Researcher: What surface does this minibinder cover on its target, a carrier domain-containing protein from the Terrabacteria group?

The target sequence is MDEDRQEVWDALTTRAGQLFGKDPSEFSEDTRFEDLGIKSVQVSQITTYIEDELDVEVPYMKFRRCATFGEATDFVCDLLDE

The starting binder is MSIKERLRKEAEELLEQFRQVVADSTEVSEEAEEAIEDLEDILDWLKKASDEEAKSADIVIQHYRTFFEEEIPLKKLQ

Modeller: Its second and third helices cover a mostly helical patch, where the target offers basic Lys39, Arg64 and Arg65, hydrophobic Val41, Tyr60 and Met61, and polar Ser40, Ser44 and Gln45. All structures and effects here are computed predictions, judged where the proteins meet, rather than measurements.

Researcher: With that binder as the parent sequence, what does D41L/A57Y/Y64F do?

Modeller: It scores far below the parent and cannot be placed reliably. Leucine cannot keep binder Asp41's salt bridge to target Lys39. The mutant also adds bulk near target Val41 and removes a hydroxyl near Met61, so the cause is unresolved.

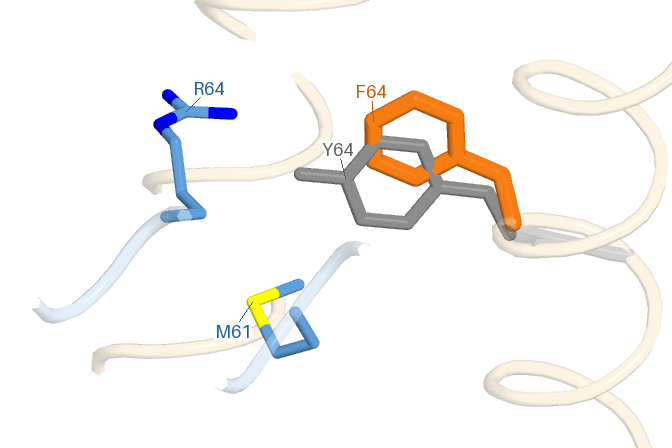
Y64F, overlaid on the parent's pose near target Met61 and Arg64, with the old side chain gray, the new one orange and target residues blue. These views use one predicted model apiece and draw its polar contacts as dashes; the discussion ignores those that don't recur across predictions.

Researcher: And E34D/W45F/S56R?

Modeller: The predicted effect is strongly positive, making this the parent sequence. On helix 2, binder Asp34 pairs with target Arg65 as well as Arg64, and neighboring Glu30 and Glu37 gain salt bridges to these arginines. Binder Phe45 still rests on target Val41, joined by Arg56, which gives up serine's contacts with target Ser44 and Gln45. Better charge pairing may contribute, but no mutation is isolated.

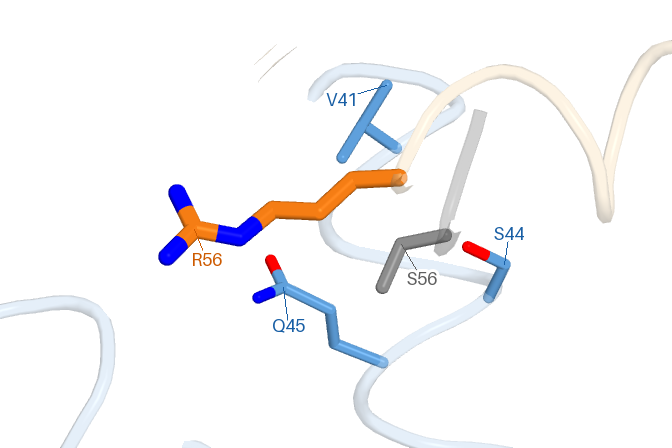
S56R with target Val41, Ser44 and Gln45.

Researcher: What about D41Q/F68Y?

Modeller: It scores above the parent, and both mutations carry forward. Binder Asp41 only grazes the target in the parent, whereas Gln41 lies against target Lys39 and hydrogen-bonds to the Ser40 backbone. That seems the likelier source of the gain, since binder position 68 makes no lasting contact either way.

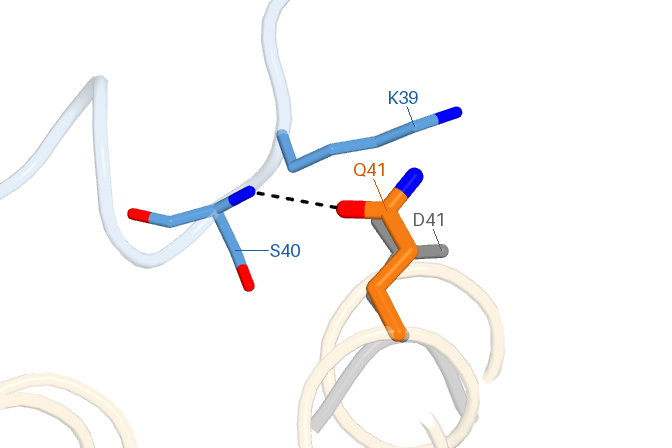
D41Q with target Lys39 and Ser40.

Researcher: What happens with Q41R?

Modeller: It is predicted to destabilize the complex greatly. No dependable arrangement emerges to replace the glutamine's contacts, perhaps because a positive charge now sits beside target Lys39.

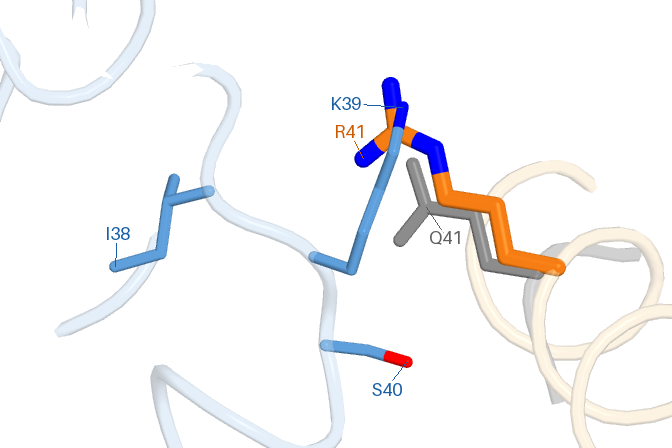
Q41R, overlaid on the parent's pose near target Ile38, Lys39 and Ser40.

Researcher: How does E31D/D34R fare?

Modeller: It is computed to be highly unfavorable. Binder Arg34 replaces aspartate's salt bridges with a like charge near target Arg64, and binder Glu37 loses its bridge too. Repulsion plausibly outweighs the new pairing of binder Asp31 with target Arg65.

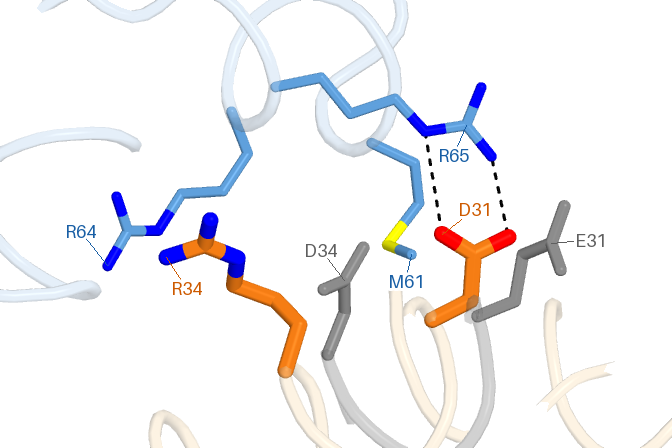
E31D/D34R with target Met61, Arg64 and Arg65.

Researcher: And D38S/R56F?

Modeller: This mutant scores far below the parent. Binder Ser38 hydrogen-bonds to target Arg64 but lacks aspartate's salt bridge there and its bond to target Tyr60. Binder position 56 shifts from target Val41 to Ser44, Gln45 and Thr48. The lost charge is a plausible cause, though the mutations are not separated.

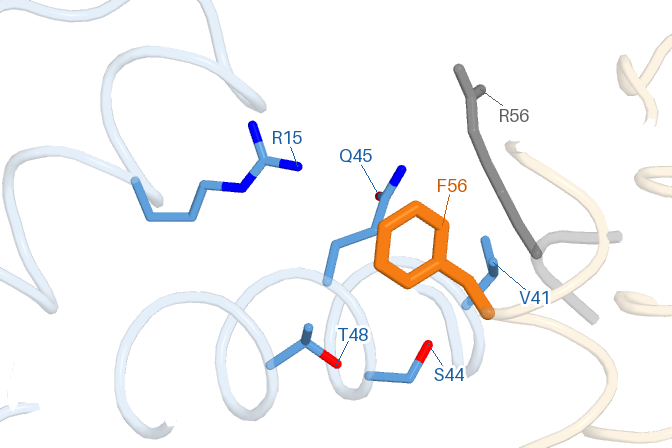
R56F with target Arg15, Val41, Ser44, Gln45 and Thr48.

Researcher: What does E31K/D38E/Y64N give?

Modeller: Its predicted effect is strongly negative, with the binder's placement uncertain. In the parent, binder Glu31 and Tyr64 touch target Met61, while binder Asp38 links target Ser40, Tyr60 and Arg64. Reversing a charge, lengthening the acid or removing the ring could each disturb that fit.

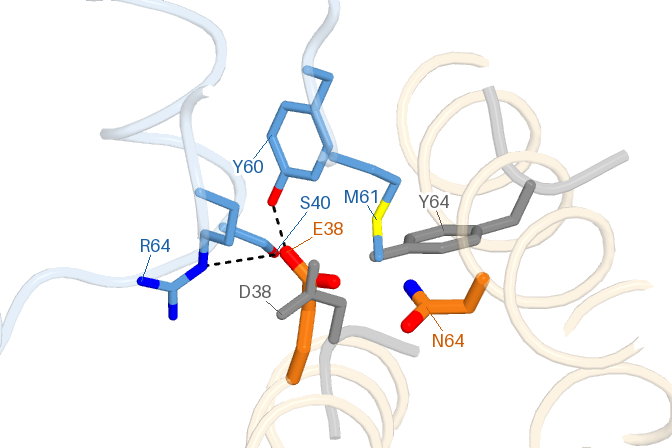
D38E/Y64N with target Ser40, Tyr60, Met61 and Arg64.

Researcher: What about H63S, on helix 3?

Modeller: It is predicted to stabilize the complex and becomes the parent sequence. Histidine and serine both lie against target Tyr60, so the contacts do not explain the gain. A smaller side chain may simply fit more easily beside that ring.

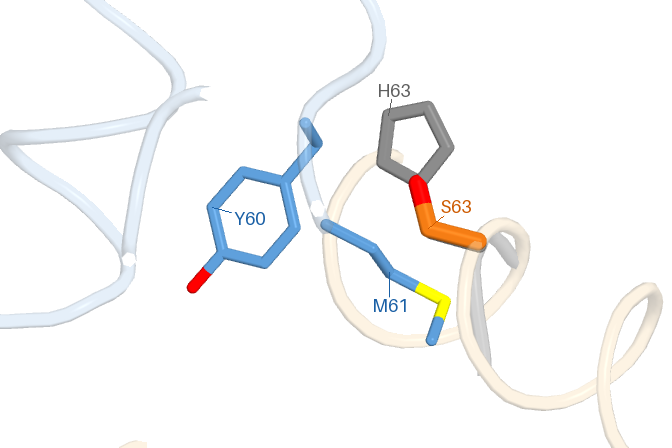
H63S with target Tyr60 and Met61.

Researcher: And R56D?

Modeller: It scores about level with the parent, which keeps Arg56. Aspartate trades contact with target Val41 for hydrogen bonds to Gln45 and, through backbone, Ser44, while binder Ile42 settles against Val41. These exchanges may cancel out.

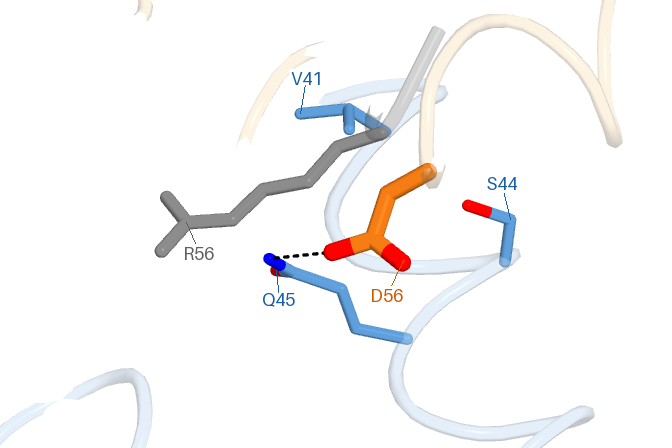
R56D with target Val41, Ser44 and Gln45.

Researcher: How does I59V compare?

Modeller: The predicted effect is neutral, and binder Ile59 stays. Both branched side chains touch target Ser44, so isoleucine's extra carbon appears dispensable.

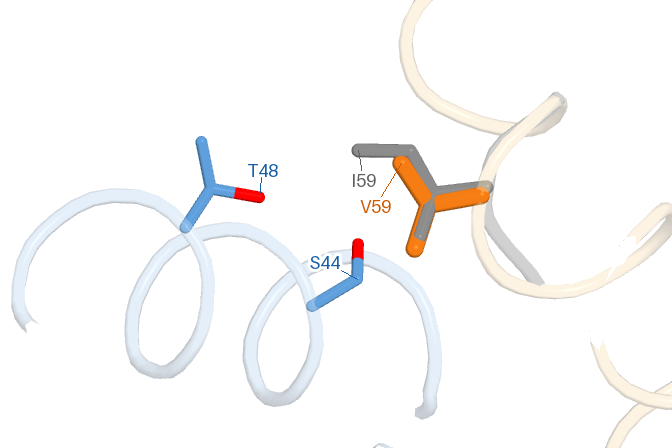
I59V with target Ser44 and Thr48.

Researcher: What happens with E37W/F45L/S63Y?

Modeller: It is computed to be very unfavorable and yields no trustworthy structure of the complex. It removes an acid paired with target Arg64, takes an aromatic ring off Val41 and adds bulk beside Tyr60. Any of these could be responsible.

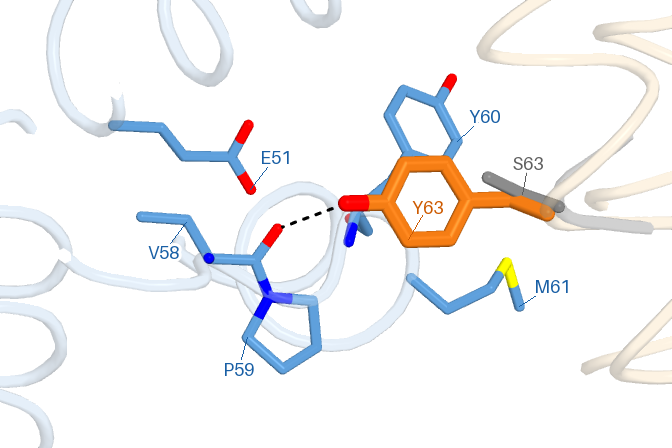
S63Y with target Glu51, Val58, Pro59, Tyr60 and Met61.

Researcher: And E37Q/D38S?

Modeller: It is predicted to destabilize the complex substantially. Both binder positions lose their salt bridges to target Arg64, leaving serine's hydrogen bond, and binder Glu30 parts from target Arg65. Both mutants containing D38S fare poorly, suggesting that polarity is no substitute for charge here, although neither tests it alone.

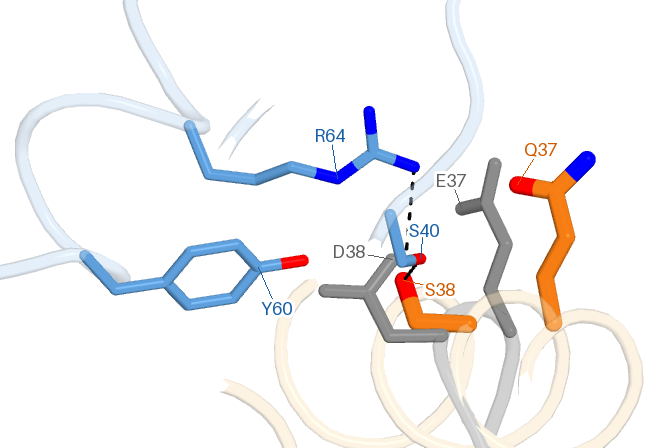
E37Q/D38S with target Ser40, Tyr60 and Arg64.

Researcher: What does Y64W/F67W do?

Modeller: It scores far below the parent. Both tryptophans keep contact with target Met61, but binder position 64 exchanges target Tyr60 for Arg64. Binder Glu30 and Glu37 lose their salt bridges, although Glu31 gains one. The larger rings may push helix 2 out of alignment.

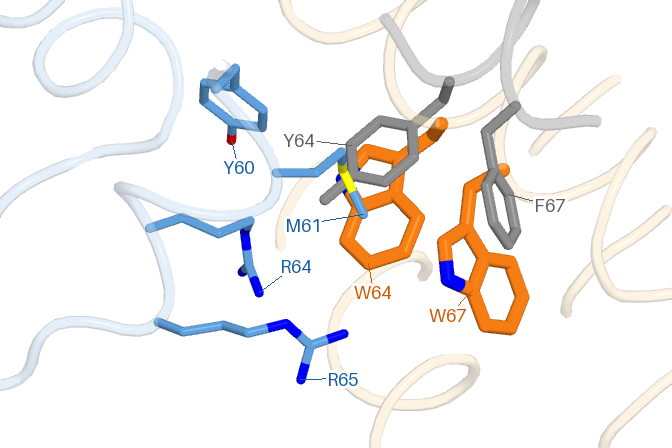
Y64W/F67W with target Tyr60, Met61, Arg64 and Arg65.

Researcher: How about K9I/A23K/D34E?

Modeller: It is computed to make little difference, so the parent stands. Binder positions 9 and 23, on helix 1, have no persistent target contact. Binder Glu34 pairs with target Arg64 and Arg65 as aspartate does, suggesting that charge matters more than length there.

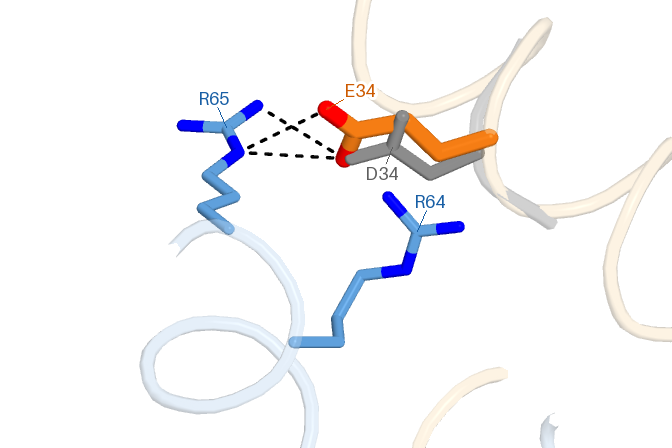
D34E with target Arg64 and Arg65.

Researcher: And E30R/F45M/A57P?

Modeller: The predicted effect is negative. Binder Arg30 puts a like charge by target Arg65 in place of a salt bridge, and Met45 loses phenylalanine's contact with target Val41. Binder Pro57, like alanine, only brushes that valine, but may strain helix 3. Their separate contributions are unknown.

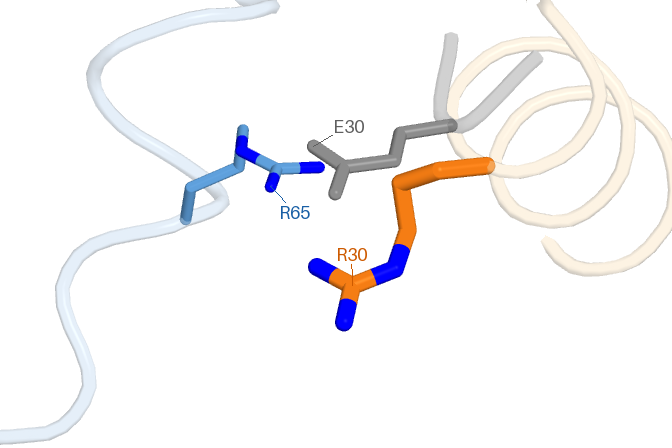
E30R with target Arg65.

Researcher: What about I42L/F67L?

Modeller: It scores far below the parent, with no reliable placement. In the parent, binder Ile42 skims target Ser40 and Val41, and binder Phe67 rests on target Met61. Losing that ring or altering the binder's internal packing might explain it.

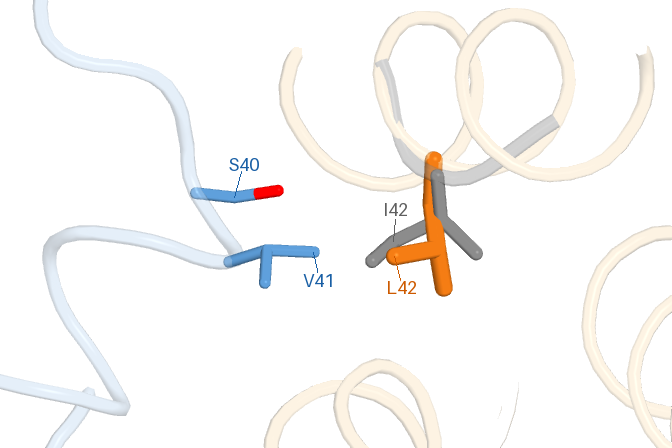
I42L with target Ser40 and Val41.

Researcher: Which design is best overall?

Modeller: The one carrying E34D/D41Q/F68Y/W45F/S56R/H63S, which scores far above the start and has a confidently predicted interface.

Its sequence is MSIKERLRKEAEELLEQFRQVVADSTEVSEEAEDAIEDLEQILDFLKKASDEEAKRADIVIQSYRTFYEEEIPLKKLQ

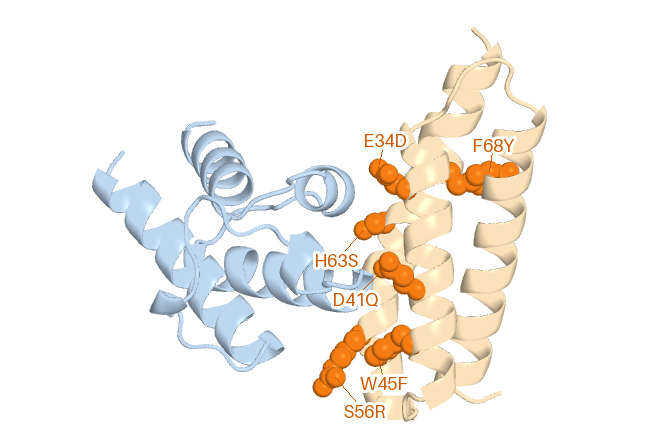
The final complex, with the target pale blue, the binder pale orange and side chains that differ from the start as orange spheres.

Researcher: So what does this target want from a binder?

Modeller: The predictions favor an acidic stripe at binder positions 30, 34, 37 and 38, facing target Arg64 and Arg65. Either acid seems to serve at 34, while Asp38 also reaches target Ser40 and Tyr60. Glutamine at binder position 41 appears to suit target Lys39 and the adjoining backbone.

The favored packing puts binder Phe45 on target Val41, binder Val60 and a small Ser63 against target Tyr60, and binder Tyr64 and Phe67 over target Met61. Binder position 56 accepts arginine or aspartate, and 59 isoleucine or valine.

The predictions argue against positive charges at binder positions 30, 34 or 41, neutralizing 37 and 38, and larger rings at 63, 64 and 67, though most of that evidence comes from combined mutations.